# A minibinder against a DUF86 domain-containing protein from Faecalibacillus intestinalis

Target sequence: MKKIINDDKVLYKMVEYIKDVKEYTFDCNKEEFLEDKKTQDATVKKIELLGEMVSRLSDGFKLEHNEIQWREIKGLRNVAVHQYDSVSMEDIWDMVQEDVPTLNSALCKILEQEYEYDMRECK

Starting binder: MSEAERAFQEALREYRSFRRLENMLIRWLDQNGGQNPELREYYLSRLQELFEYHNRRLVAAYEAYQAARAAQ

Backbone model:
Amino acid sequence: MKKIINDDKVLYKMVEYIKDVKEYTFDCNKEEFLEDKKTQDATVKKIELLGEMVSRLSDGFKLEHNEIQWREIKGLRNVAVHQYDSVSMEDIWDMVQEDVPTLNSALCKILEQEYEYDMRECK
Amino acid sequence: MSEAERAFQEALREYRSFRRLENMLIRWLDQNGGQNPELREYYLSRLQELFEYHNRRLVAAYEAYQAARAAQ
Repeated sequence: MKKIINDDKVLYKMVEYIKDVKEYTFDCNKEEFLEDKKTQDATVKKIELLGEMVSRLSDGFKLEHNEIQWREIKGLRNVAVHQYDSVSMEDIWDMVQEDVPTLNSALCKILEQEYEYDMRECK
Repeated sequence: MSEAERAFQEALREYRSFRRLENMLIRWLDQNGGQNPELREYYLSRLQELFEYHNRRLVAAYEAYQAARAAQ
């Protein structure tokens, strides 16, 4: 399909989705999140999109960076299909507070160190 | 380390080396290749072929390594 591998552009898009999640939940505590369906839906959608991006990464890139749990991230694309049966909004909140920032740091480090992106605002 | 693990690590080292050179050349082509689009496309096509080779080789070596581990 594509003639040029775009792993860095895929990573950058993932960082953009994470930035959206952070903006949606900024100044929001857990109780407020659990009662705010609009914020919940927006957050879940971005998390689903984040998981979909993993399929666009080359297999070699994912093996090179096996410190990142690509399989677990890819699984996030199914969150909308299983909203209340397999993933609670409390689980989403915990992910936003712990797993998402950890992933963001790893992605920004790769973009900065290997692709020379300016990631100074990635936090 | 096992022979399969050694082969995987070697493939990984070569993959990393290639990706670093690839990134530098693409950046150089973006800065300097716009004056000759046909030459730029030629080099990018060659880089795509080398990427596919290194990607397949790394994946195959990883799969062989994992298969050797499972057999132990």

Every structure and outcome here was a computational prediction about the binding interface, and none was measured.

## N55L

We began with the starting binder as the template, our name for the best design so far. Its N55, on helix 2, hydrogen-bonded to the backbone of target G60, and became leucine. Predicted affinity fell far below the template's. The mutant had no reliable pose, perhaps because leucine, though similar in size, cannot satisfy a polar backbone group.

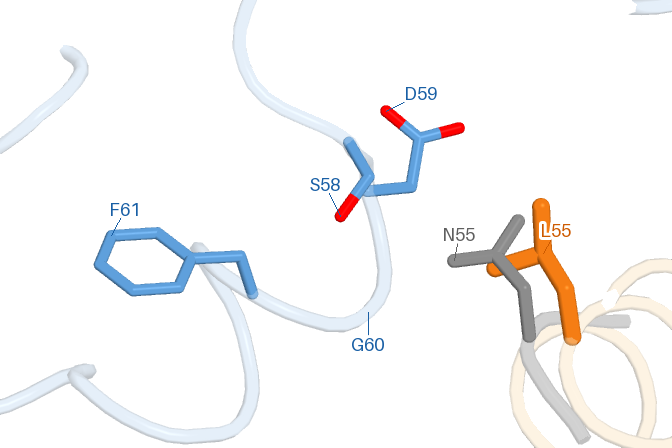
N55L near target S58, D59, G60 and F61, with the old side chain gray, the new one orange and target residues blue. These views use one predicted model apiece and draw its polar contacts as dashes; the text counts only contacts that most of the models share.

## L44Q/Y62L

Both substitutions lay on binder helix 2, where L44 rested against target I4 and Y62 against target L63. After them, the binder showed a large loss in predicted affinity. Again the pose was uncertain. Disturbing hydrophobic contacts at both ends of this stretch may have loosened it, but we could not apportion the blame.

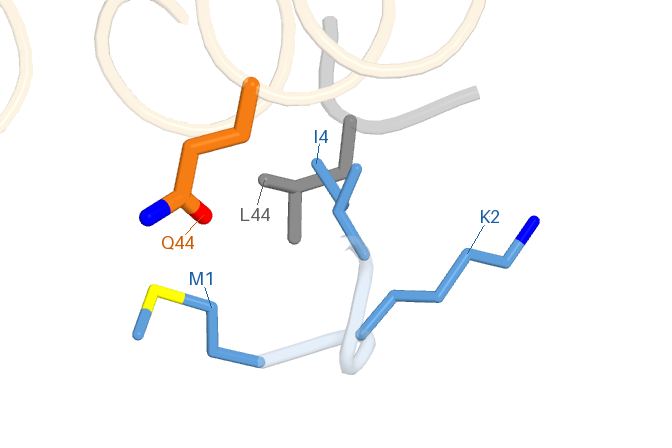
L44Q beside target M1, K2 and I4.

## F8Y/M24K

Neither F8 nor M24, on binder helix 1, touched the target consistently. Modelled binding for this mutant seemed stronger than for the template, so it became the new template. Y8 only grazed target L63, K24 made no lasting contact, and binder R16 lost its salt bridge to target E64. These contacts did not explain the gain.

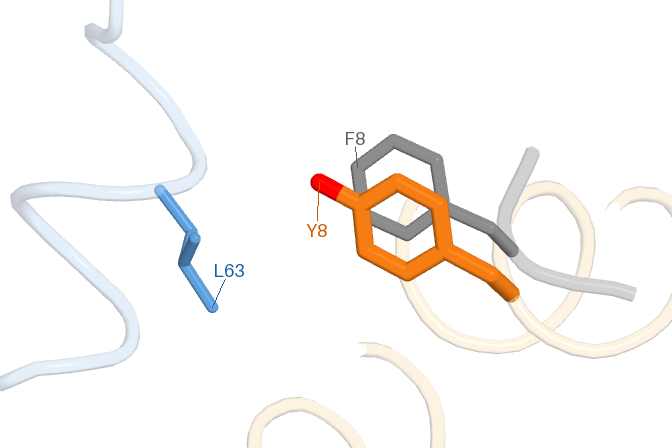
F8Y beside target L63.

## N23T

Binder N23, on helix 1, hydrogen-bonded to the backbone of target E114 and leaned on target Y115. With threonine there, predicted affinity held about steady, and we kept the template. T23 still met Y115 but gave up the hydrogen bond, which suggested that this bond was dispensable.

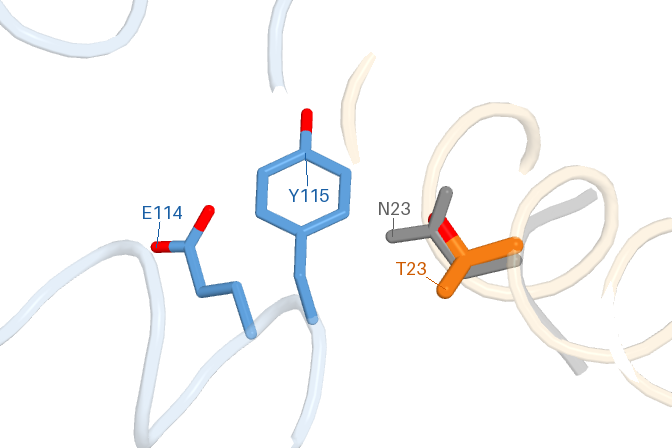
N23T beside target E114 and Y115.

## E22A

E22, on binder helix 1, had no persistent partner on the target. After E22A, the binder showed a gain in computed affinity, and the mutant became the template.

Alanine made no steady contact either, but the interface shifted. Binder R19 gained a salt bridge to target E64, while binder I26 and F51 reached target I5 and I4, respectively. Binder Y15 left target F61, and binder R20 lost its bridge to E64 and its packing against target E114. Alanine favors helices, and removing a negative charge may have freed R19 to engage the target's glutamates.

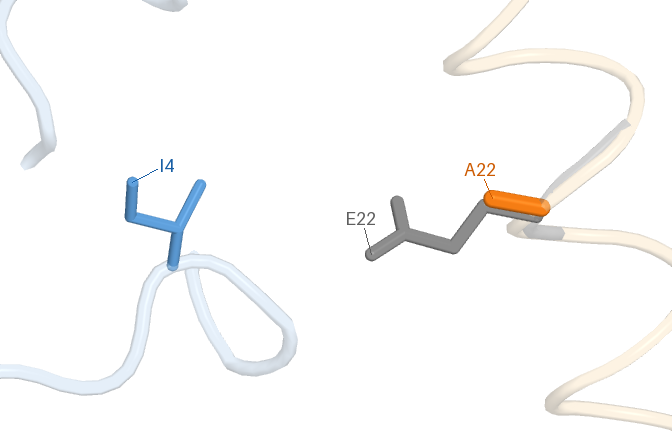
E22A with target I4.

## N23L/F51Y

Here binder N23, with its contacts to target E114 and Y115, changed along with F51, which lay against target I4 and I5. Predicted binding seemed much weaker than for the template. L23 and Y51 kept the packing partners, but the E114 backbone bond disappeared, as did binder R20's salt bridge to E114. Since N23T had shed that backbone bond harmlessly, leucine's shape or a hydroxyl near the isoleucines were likelier causes.

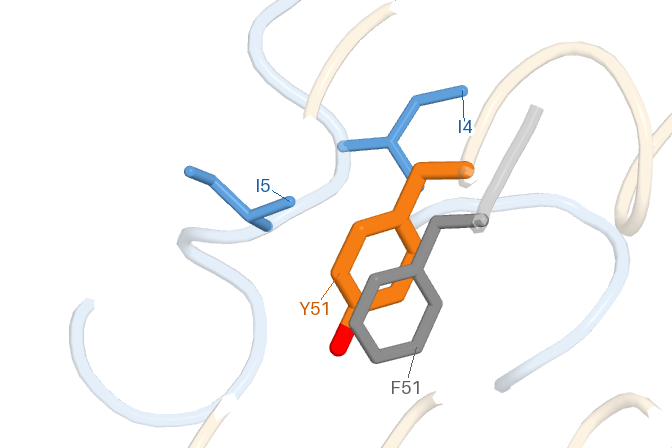
F51Y beside target I4 and I5.

## R27E

Binder R27, on helix 1, packed against target E116 and formed a salt bridge with it. When its charge was reversed, predicted affinity diminished. E27 sat close to E116, and binder N23 lost its backbone bond to target E114. Repulsion between the glutamates probably outweighed a new contact between binder V59 and target D59.

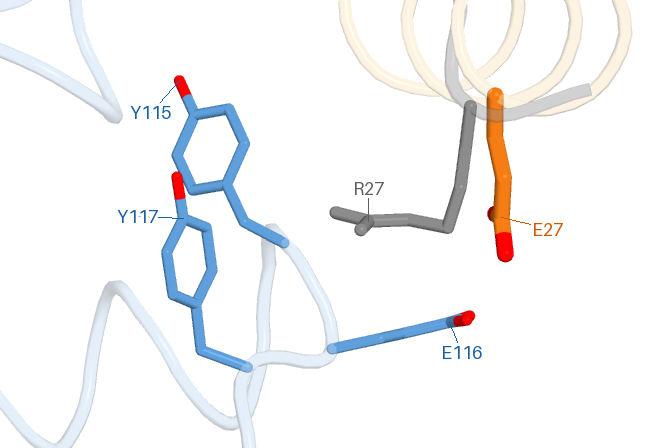
R27E near target Y115, E116 and Y117.

## N55H

In this template, binder N55 touched target I4 as well as bonding to the target's G60 backbone. After N55H, the model showed a loss in affinity. Yet histidine kept both contacts, and added packing and a backbone hydrogen bond with target D59. The contacts alone did not explain the loss, though the ring may have fitted less comfortably than the small amide.

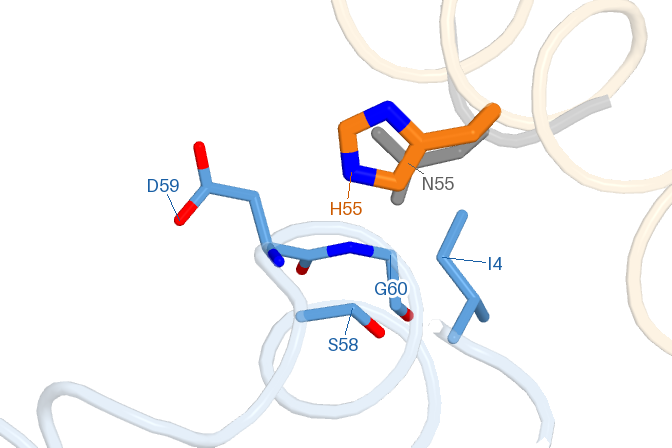
N55H among target I4, S58, D59 and G60.

## Q48R

Q48, on binder helix 2, lay against target K3 and hydrogen-bonded to the backbone of target I4 and I5. Computed binding for the arginine mutant seemed far weaker than for the template. R48 merely packed against I4. Glutamine's amide can both donate and accept hydrogen bonds, and that match to an exposed backbone was probably what arginine lacked.

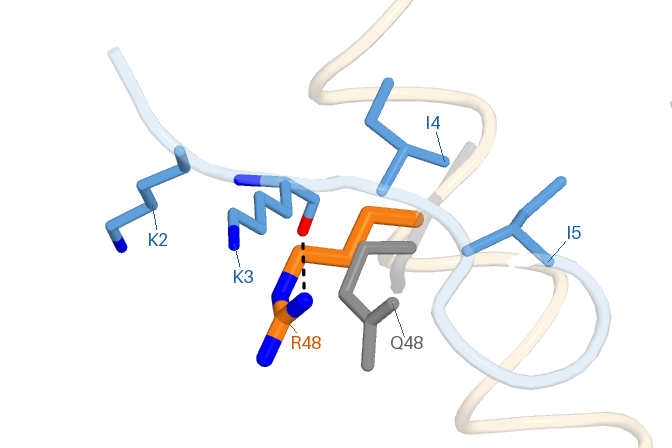
Q48R beside target K2, K3, I4 and I5.

## R19H/N23D

On binder helix 1, R19 packed against and formed salt bridges with target E64 and E114, while N23 met target E114 and Y115. With both replaced, predicted affinity dropped sharply. No dependable pose emerged. Removing a positive charge and adding a negative one plausibly made this face a poor partner for the acidic patch, although neither substitution was tested alone.

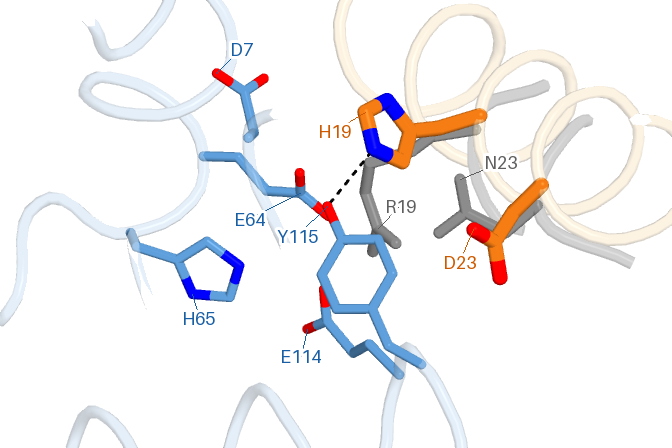
R19H and N23D near target D7, E64, H65, E114 and Y115.

## R27S/N55R

This mutant replaced binder R27, the partner of target E116, and binder N55, which met target I4 and G60. Afterward, the binder showed lower predicted affinity than the template. S27 had no stable contact. R55 kept I4 and formed a salt bridge with target D59, which binder V59 also touched, but the G60 bond was gone. The new ion pair apparently could not repay what was lost at the two positions.

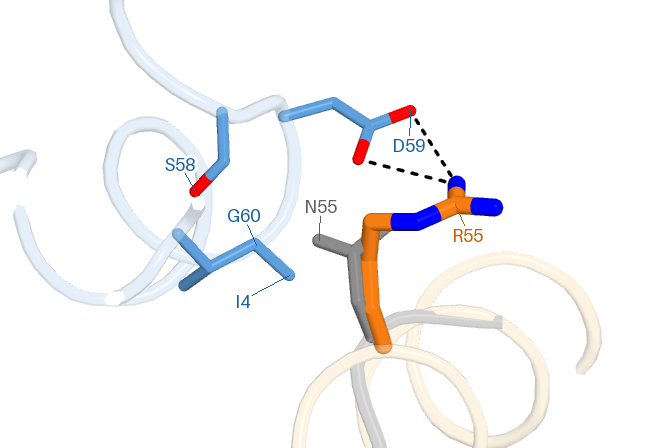
N55R among target I4, S58, D59 and G60.

## Y15Q/Q48I

Binder Y15, on helix 1, covered target G60 and E64, and binder Q48 held the target backbone at I4 and I5. With both substituted, modelled binding seemed much weaker. Q15 touched only E64 and I48 only I5, while binder R20 and N23 lost their polar links to target E114. Isoleucine cannot replace an amide's hydrogen bonds, echoing Q48R, but losing the aromatic cover over G60 may also have mattered.

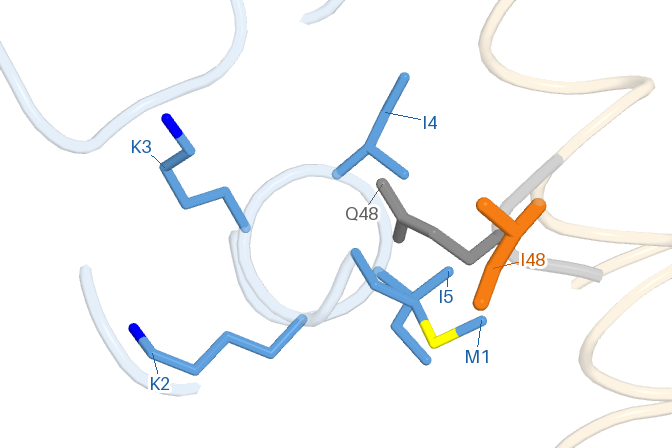
Q48I beside target M1 through I5.

## Y15F/R19K/R20Y

All three lay on binder helix 1: Y15 over target G60 and E64, R19 bridging target E64 and E114, and R20 paired with E114. Predicted affinity ended up far below the template's.

F15 kept tyrosine's partners, and K19 kept the salt bridges without the packing. Y20 found no steady partner, and binder N23 lost its backbone bond. Binder E52 and V59 gained contacts with target I4 and D59, respectively. A weaker grip around E114 was a plausible cause, though no single substitution could be blamed.

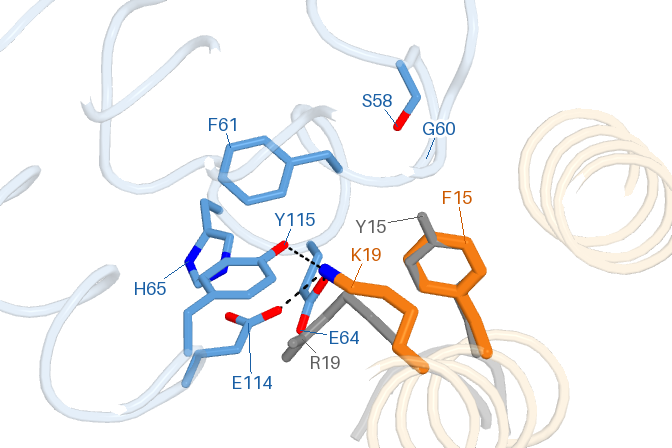
R19K and Y15F near target G60, F61, E64, E114 and Y115.

## R19N/E52N

Binder R19, spanning target E64 and E114, was replaced together with helix 2's E52, which only brushed target I4. After these substitutions, the binder showed a steep loss in computed affinity. N19 only hydrogen-bonded to E64, N52 had no lasting contact, and binder R20 lost its bridge to E114. New contacts from binder Y15, N55 and V59 to target F61, S58 and D59, respectively, did not compensate. Asparagine probably lacked the reach and charge that position 19 called for.

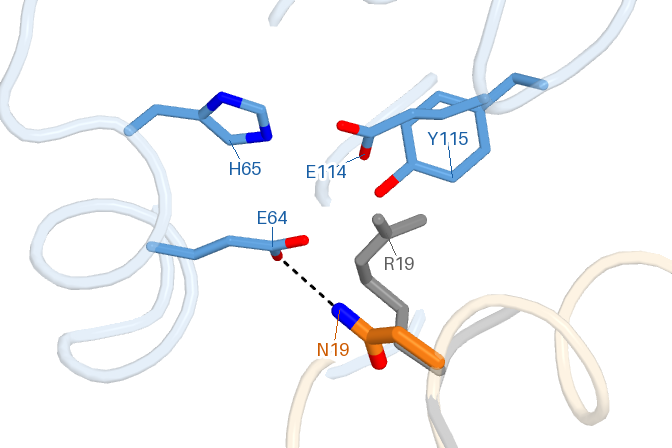
R19N near target E64, H65, E114 and Y115.

## N55M

We returned to binder N55, which touched target I4 and bonded to the target's G60 backbone. Predicted binding with methionine seemed far weaker than for the template. M55 kept only I4. Both nonpolar replacements here had fared worse than histidine, which kept the G60 bond, so the site appeared to need a hydrogen bond as well as a compact shape.

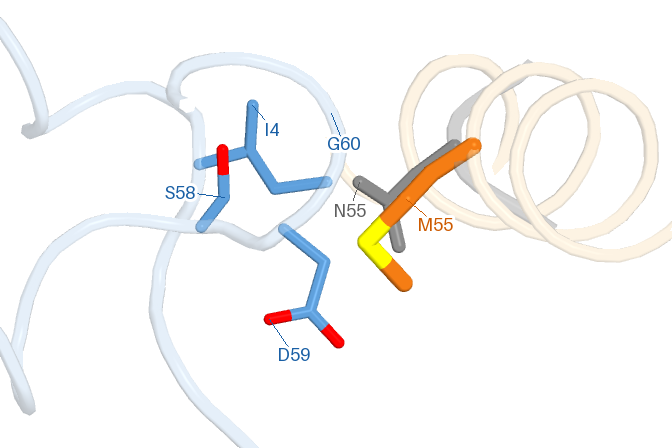
N55M among target I4, S58, D59 and G60.

## R16T

In this template, binder R16 on helix 1 packed against target E64 and again formed a salt bridge with it. With threonine, predicted affinity was roughly retained, and the template stayed. T16 still packed against E64 and hydrogen-bonded to it. Charge here seemed optional, perhaps because binder R19 already paired with that glutamate.

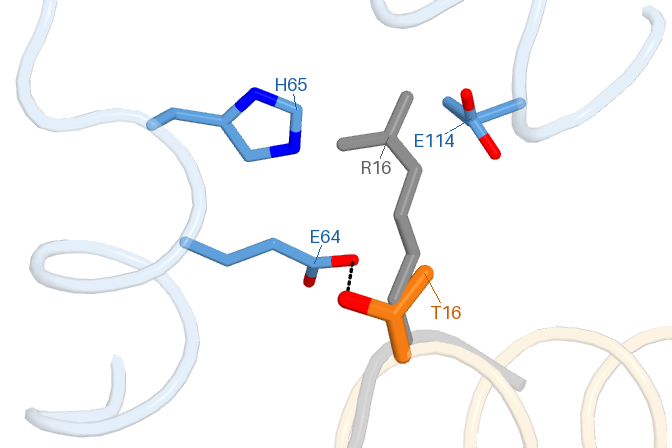
R16T near target E64, H65 and E114.

## L21A/N23T/L47I

On binder helix 1, L21 had no steady target contact and N23 met target E114 and Y115; on helix 2, L47 just grazed target I5. After these substitutions, the binder showed a gain in predicted affinity, and this mutant became the template.

A21 remained out of contact, T23 rested on Y115 without the backbone bond, and I47 still grazed I5. Binder R19 newly packed against Y115. Since N23T alone had been neutral, the gain likely involved the other substitutions or the combination, perhaps through a small adjustment of the helices.

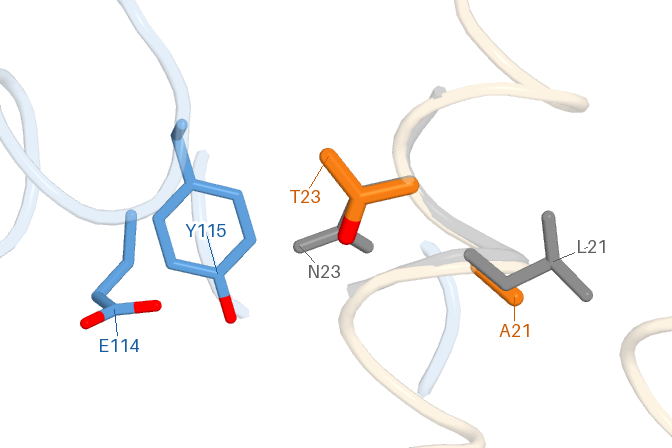
N23T and L21A with target E114 and Y115.

## F51W

Binder F51, on helix 2, lay against target I4 and I5. Modelled binding for the tryptophan mutant seemed weaker than for the template. W51 scarcely reached I5, binder L44 lost I5, and binder Q48 lost both target K3 and its bond to the I4 backbone. The larger ring probably displaced this target segment from its neighbors on the binder.

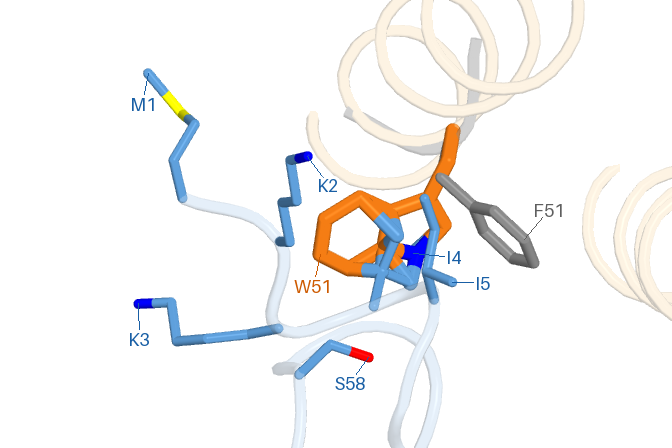
F51W near target M1 through I5 and S58.

## The resulting design

The best design carried F8Y/L21A/E22A/N23T/M24K/L47I. Its predicted binding was far better than that of the starting binder, and its interface was modelled with confidence.

Final binder: MSEAERAYQEALREYRSFRRAATKLIRWLDQNGGQNPELREYYLSRIQELFEYHNRRLVAAYEAYQAARAAQ

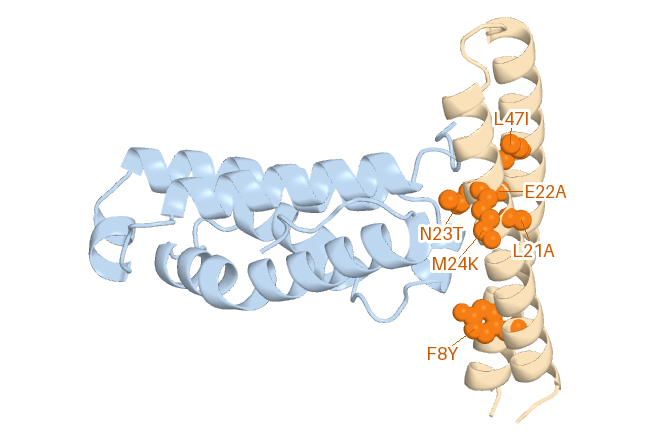
The whole final complex, with the target pale blue, the binder pale orange and side chains that differ from the start as orange spheres.

## What the predictions favored

On binder helix 1, the predictions favored positive side chains facing the target's glutamates: R19 between E64 and E114, R20 at E114, and R27 at E116. The evidence for R19 and R20 came only from combined substitutions. Positions 16 and 23 both accepted threonine.

On helix 2, they favored amides against the target's backbone, with Q48 at I4 and I5 and N55 at G60, and phenylalanine at 51 against those isoleucines. Around these, binder I26 and L44 met target I5, L12 and Y15 met E64, Y15 and L58 covered G60, and L58 and Y62 met L63, though none was tested alone.

The predictions disfavored negative charge near the glutamates, nonpolar or larger replacements for the two amides, and a bulkier ring at 51. They rewarded keeping those central contacts intact while varying peripheral positions, as with alanine at 22.